The site on this Staphylococcus PTS EIIA type-2 domain-containing protein poses a mixed chemical problem. Hydrophobic side chains from helices, strands and loops lie among acidic and basic ones, so a binder has to cover the greasy surface without stranding a charge. Here the binder is a nanobody, numbered sequentially along its chain. All structures and outcomes are computed, and none is measured.

Target: MKKIINDYATNKLTLAEVTEELVELLESNGVLKENNTFIKDVHSRSEQGDLEIYPAVYLPHLKQSYINTSQIIVITRSTDIAIQHKQHFELIIFVVVAMDVSEEAQTYIRNFIKSLADEAYIQKLITKGAM

Starting nanobody: QVQLQESGGGLVQAGGSLRLSCAASGNISGIVIMGWYRQAPGKERELVAGISRGGSTKYADSVKGRFTISRDNAKNTVYLQMNSLKPEDTAVYYCAVFYLGDDYDIEIALYWGQGTQVTVSS

Predicted starting complex, target first:
């Protein structure tokens, strides 16, 4: 069974930089088609504040035809750095959903999103990731 | 599917207090997180505070210790108690809900109120 949730540690400081790094990985792994608008779609939503679910905690979520495989990618920083400005993050969680998402994946993702209502779980993700 | 009604804004002197309220109605079962955002002229909208259905809270660093978010689940109402107000708190304050739909598709939506003006004079 392919794993739906994955951890990714980054040394990038901003959502935009992380998005650029992640798109390359997801294209190379076949999760995204190469001719996609992933960066644009994330940027557009972030300009409107749509992605920040708690201060410095972001949930970029997309369901698009260019997504081949549904996944949750939990982005943590390579080092623990206190976030002092909006350009920094404590946690970014990408949720990418294929148009033909399976019932199993849909149930998993919905339950994961519900668990984000618990800040203790958010803090666990920040310090230890999903695994 | 969710309607939000804010109240409680106004003009106040620095050091003063205001309490904002936001009542949610409609299909409220999908609400995961309620929060308050603010937008000052010429600036991006920023999340000030969030509160989950279970009562977990998180604050922007700029308001920690001065603002308190709370929630009355029976009334589906979220409150923002703003104390020790500063001129830099001047903004339009928006209530918002982070909503997960009940259908078979994963649908995540952010619903906004109309906004309420808070002005802090020096």

At the outset, the binder's framework and CDR2 meet the target's E52–P55 loop, CDR2 also reaches A117 and E119, and CDR3 lies along the helix from Q106 to K114. Each step makes replacements in the template, the best design so far.

## Step 1: positions 58 and 106

With K to R at position 58 in CDR2 and I to V at position 106 in CDR3, the binder is predicted to bind better. The lysine pairs with target E90, whereas arginine's broader charged group bridges both E90 and E119. Valine keeps the isoleucine's contacts with target V97, Q106 and I109 and adds R110. This step cannot divide the credit, and both replacements enter the template.

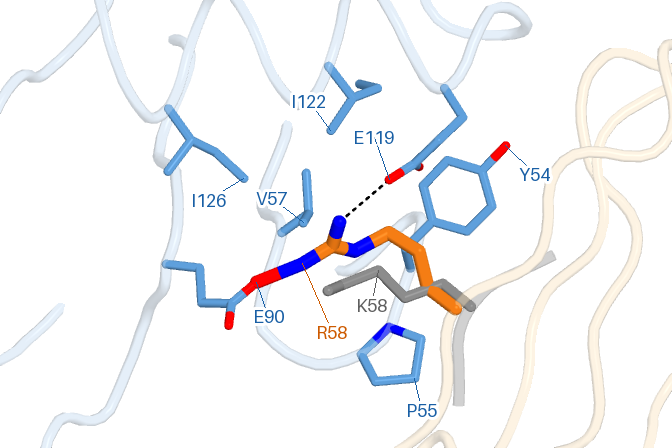
K to R at position 58 near target Y54, E90 and E119, with the old side chain gray, the new one orange and target residues blue. These views use one predicted model apiece and draw its polar contacts as dashes; the text counts only contacts that most of the models share.

## Step 2: positions 50, 56, 98 and 102

This variant combines G to P at position 50, S to R at 56, F to L at 98 and D to R at 102, and is predicted to perform far worse than the template. The model cannot place it reliably. Previously, binder S56 hydrogen-bonds to the backbone of target E119, and F98 rests on D50, E52 and I53. Proline may distort the start of CDR2, but no single cause is isolated.

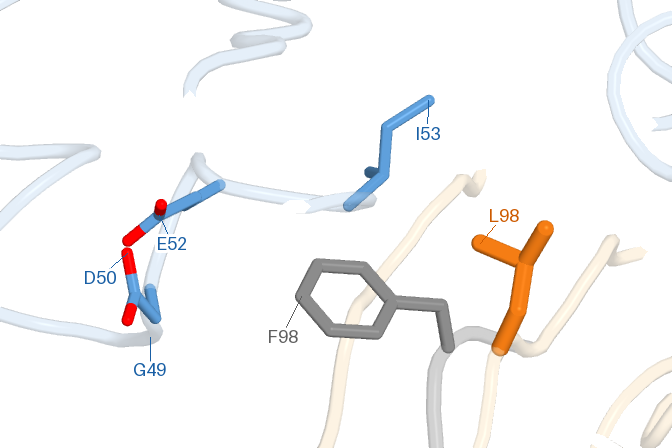
F to L at position 98, with target D50, E52 and I53.

## Step 3: position 58

The way I see it, R to K at position 58 is a large predicted loss. The arginine's bridges to target E90 and E119 give way to an uncertain binding mode. Since V106 remains, arginine probably carries the gain in step 1, although the contacts do not explain so steep a fall.

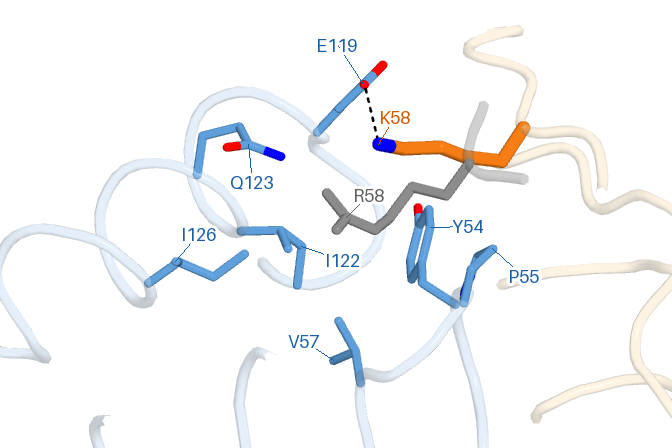
R to K at position 58, with target Y54, V57 and E119.

## Step 4: position 107

With E to D at position 107 in CDR3, the binder's hold is expected to loosen. Glutamate lies against target K63, while aspartate only grazes H61. The charge is unchanged, so the shorter reach may be the cost.

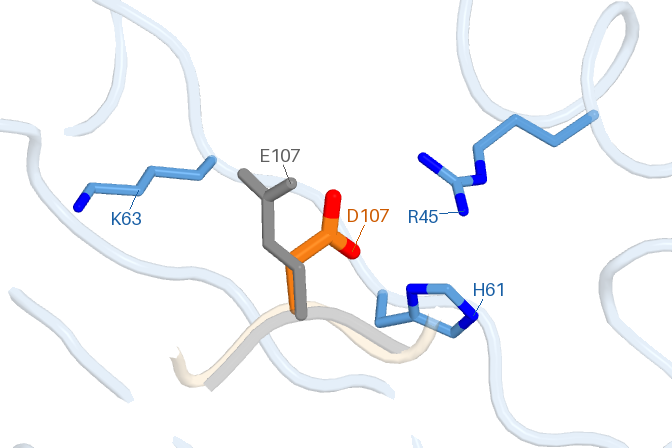
E to D at position 107, with target H61 and K63.

## Step 5: positions 50, 59, 107 and 110

Computed against the template, G to W at position 50, Y to I at 59, E to W at 107 and L to R at 110 together are negative for binding. Binder W50 gains packing on target I53 and Y54, and R110 keeps the leucine's contact with D50, but I59 and W107 find no lasting partner. The binder shifts, its L47 leaving target E52 and Y54, perhaps to accommodate the added bulk.

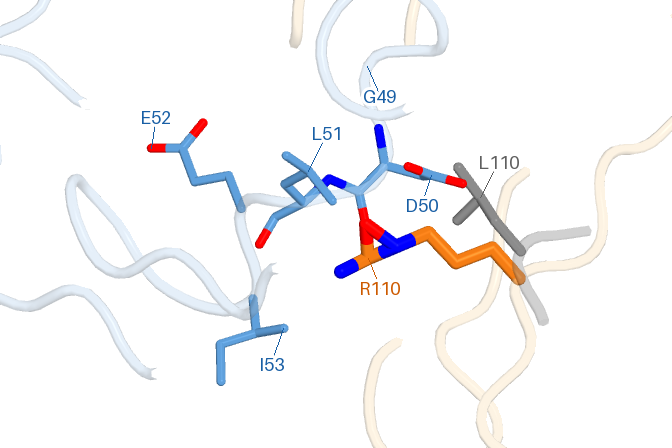
L to R at position 110, with target D50, E52 and I53.

## Step 6: position 110

With L to F at position 110 in CDR3, predicted binding improves. Leucine contacts only target D50, and the ring covers I53 as well, plausibly burying more hydrophobic surface. Binder R58 gains a hydrogen bond to the I53 backbone, while binder I33 leaves I53 and Y54. The template takes the phenylalanine.

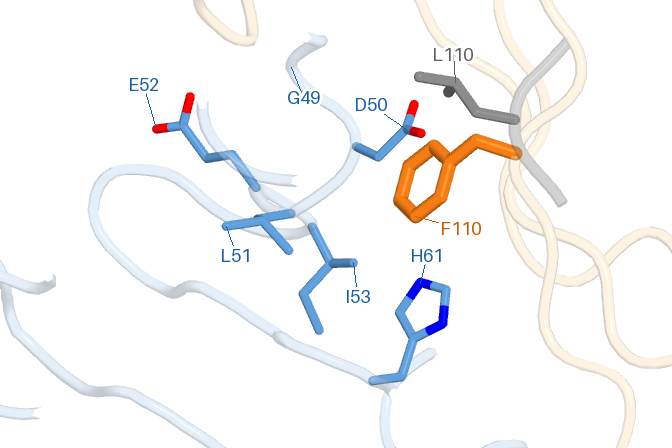
L to F at position 110, with target D50 and I53.

## Step 7: position 108

The variant with I to F at position 108 in CDR3 is predicted to perform far worse. Isoleucine sits against target H61 and I113. Phenylalanine keeps both, adds V95 and I109, and makes a backbone hydrogen bond to H61. Those extra contacts do not explain the loss, though the ring may fit this space poorly.

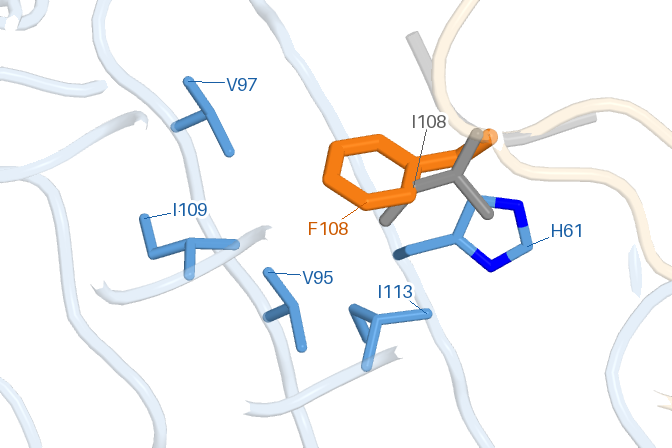
I to F at position 108, with target H61, V95, I109 and I113.

## Step 8: positions 52, 58, 103 and 110

I read S to A at position 52, R to E at 58, D to L at 103 and F to M at 110 as a large predicted loss. No dependable complex emerges. Binder D103 can no longer pair with target R110, and E58 would bring negative charge near E90 and E119. Either could hurt, but neither is tested alone.

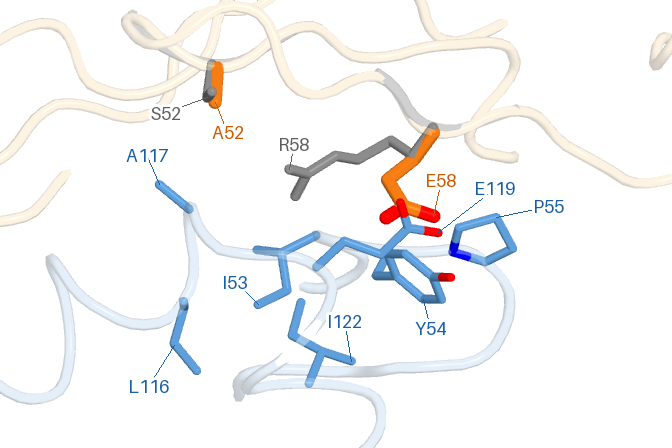
R to E at position 58 and S to A at 52, laid onto the template's pose, with target Y54, A117 and E119.

## Step 9: position 59

Given Y to N at position 59 in CDR2, the hold is expected to weaken. Both residues merely brush target P55, so direct contact does not account for this. The tyrosine may instead support the binder's own structure beside R58.

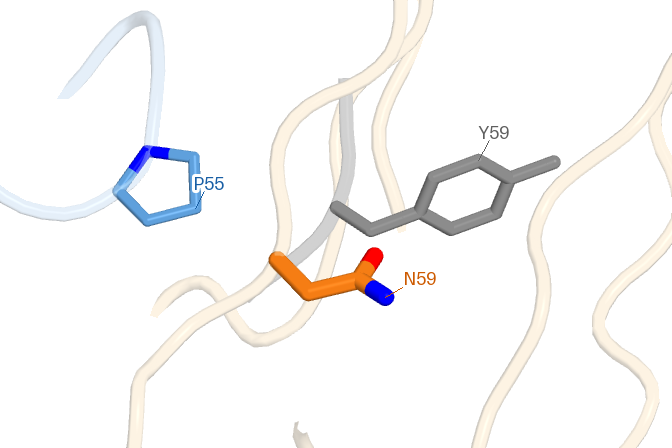
Y to N at position 59, with target P55.

## Step 10: positions 59, 101, 103 and 108

The computed outcome of Y to K at position 59, G to D at 101, D to P at 103 and I to H at 108 is strongly negative. The model finds no convincing placement. In the template, binder G101 and D103 engage target R110, and I108 meets H61 and I113. Removing a glycine and adding a proline could reshape CDR3, although the blame cannot be assigned.

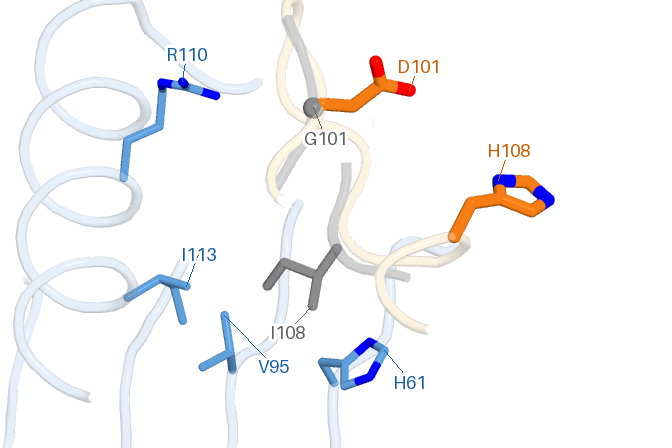
I to H at position 108 and G to D at 101, laid onto the template's pose, with target H61, R110 and I113.

## Step 11: position 52

With S to V at position 52 in CDR2, the binder is predicted to bind better. Serine contacts target A117, and valine spans both A117 and Y54, so a small branched hydrocarbon seems to suit the gap. Binder V32 reaches target L116 and I33 regains I53 and Y54, although R58 loses its hydrogen bonds to the target backbone. Valine joins the template.

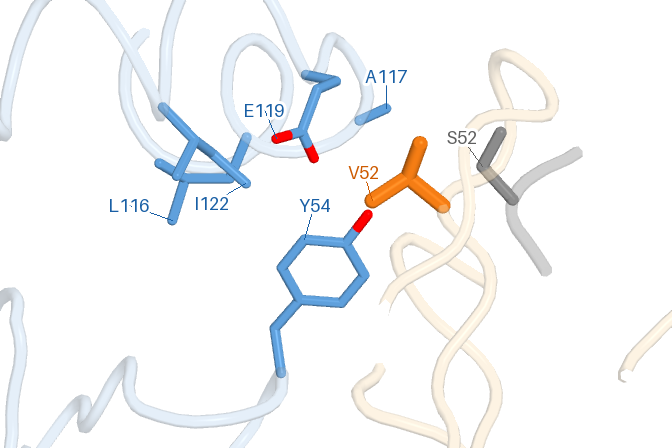
S to V at position 52, with target Y54, L116 and A117.

## Step 12: position 107

The variant with E to L at position 107 is predicted to perform on par with the template. The glutamate by now has no stable partner. Leucine reaches target Q106, but binder V106 lets go of Q106 and I109, which looks like an even trade. The template keeps glutamate.

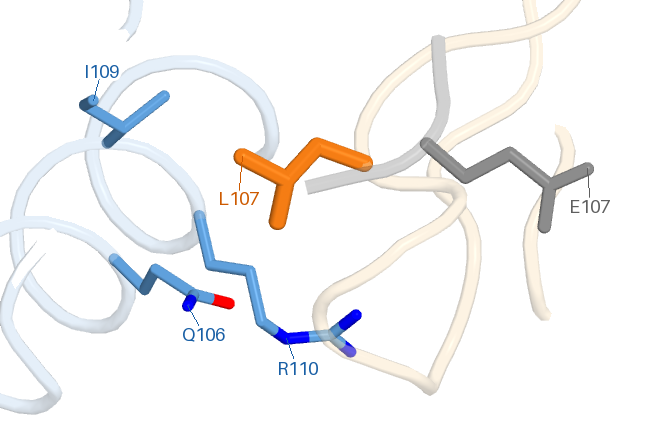
E to L at position 107, with target Q106, I109 and R110.

## Step 13: position 108

To my eye, I to K at position 108 is a severe predicted loss. Lysine abandons target H61 and I113, and binder Y104 moves onto I109, R110 and I113. Even the distant bridge from binder R58 to target E119 breaks. With phenylalanine also faring badly, this position appears to need both hydrophobicity and a compact shape.

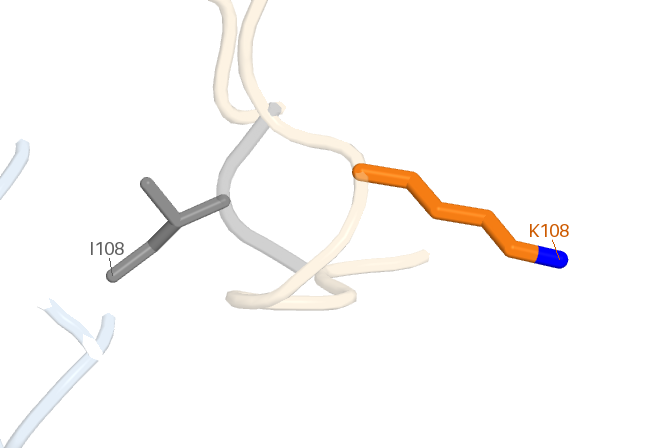
I to K at position 108, with the old binder laid onto the new pose and no target residue close enough to draw.

## Step 14: position 98

With F to L at position 98 in CDR3, the hold is expected to stay about the same. Leucine retains target I53 and L59 and gives up I113, while binder W112 picks up G49. The ring seems dispensable here, but the template is unchanged.

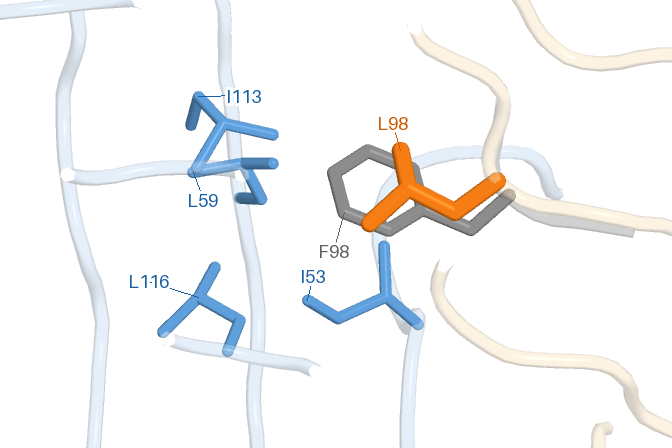
F to L at position 98, with target I53, L59 and I113.

## Step 15: positions 54, 98, 104 and 107

Computed together, G to L at position 54, F to L at 98, Y to N at 104 and E to L at 107 are positive for binding. In CDR2, L54 keeps glycine's backbone hydrogen bond to target A117 and adds packing on A117 and D118. Binder L107 takes over Q106 and I109 from V106 and also meets V97 and R110. L98 again covers I53 and L59, and N104 is as peripheral as the tyrosine. The replacements at 98 and 107 are each neutral alone, so the gain may come from 54, 104 or the combination. All four enter the template.

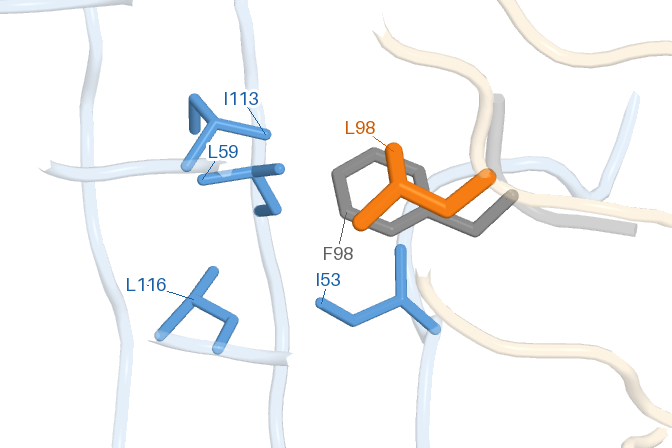
F to L at position 98, with target I53, L59 and I113.

## Step 16: position 58

With R to N at position 58, predicted binding is worse. Asparagine still lies on target Y54 and P55 and hydrogen-bonds to E119, but both salt bridges disappear. A short neutral amide apparently cannot stand in for arginine, which stays.

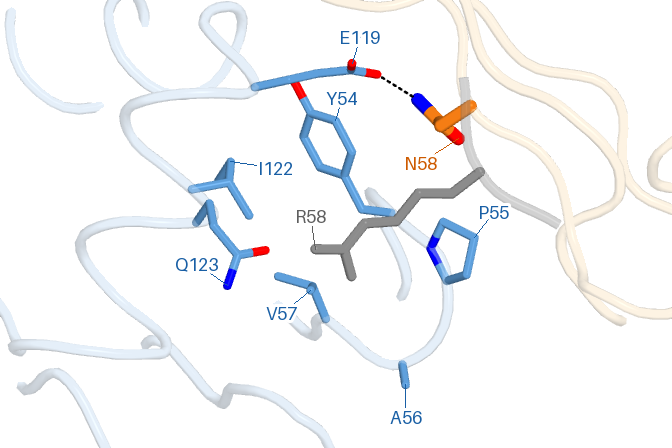
R to N at position 58, with target Y54, P55 and E119.

## What this target wants

The best design comes from step 15 and is predicted to bind far better than the starting nanobody, with a confidently modelled interface.

Final nanobody: QVQLQESGGGLVQAGGSLRLSCAASGNISGIVIMGWYRQAPGKERELVAGIVRLGSTRYADSVKGRFTISRDNAKNTVYLQMNSLKPEDTAVYYCAVLYLGDDNDVLIAFYWGQGTQVTVSS

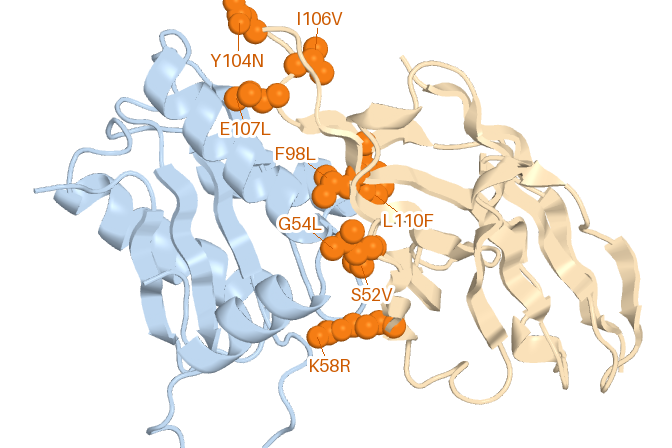
The final complex, with the target pale blue, the binder pale orange and side chains that differ from the start as orange spheres.

The predictions favor arginine at binder position 58, lying over target Y54 and P55 and pairing with E90 and E119. They favor isoleucine at 108 against H61 and I113, valine at 52 between Y54 and A117, and phenylalanine at 110 beside D50. Position 98 accepts leucine or phenylalanine on I53 and L59. Leucines at 54 and 107 add packing, though they help demonstrably only as part of a group in these calculations. Binder Y37 and L47 on the target's E52–P55 loop, and L100 and G101 along its helix, persist from the start.

The predictions argue against lysine or asparagine at 58, phenylalanine or lysine at 108, aspartate at 107 and asparagine at 59. Overall, they favor modest hydrophobic additions around a retained arginine, with fit mattering more than extra contacts.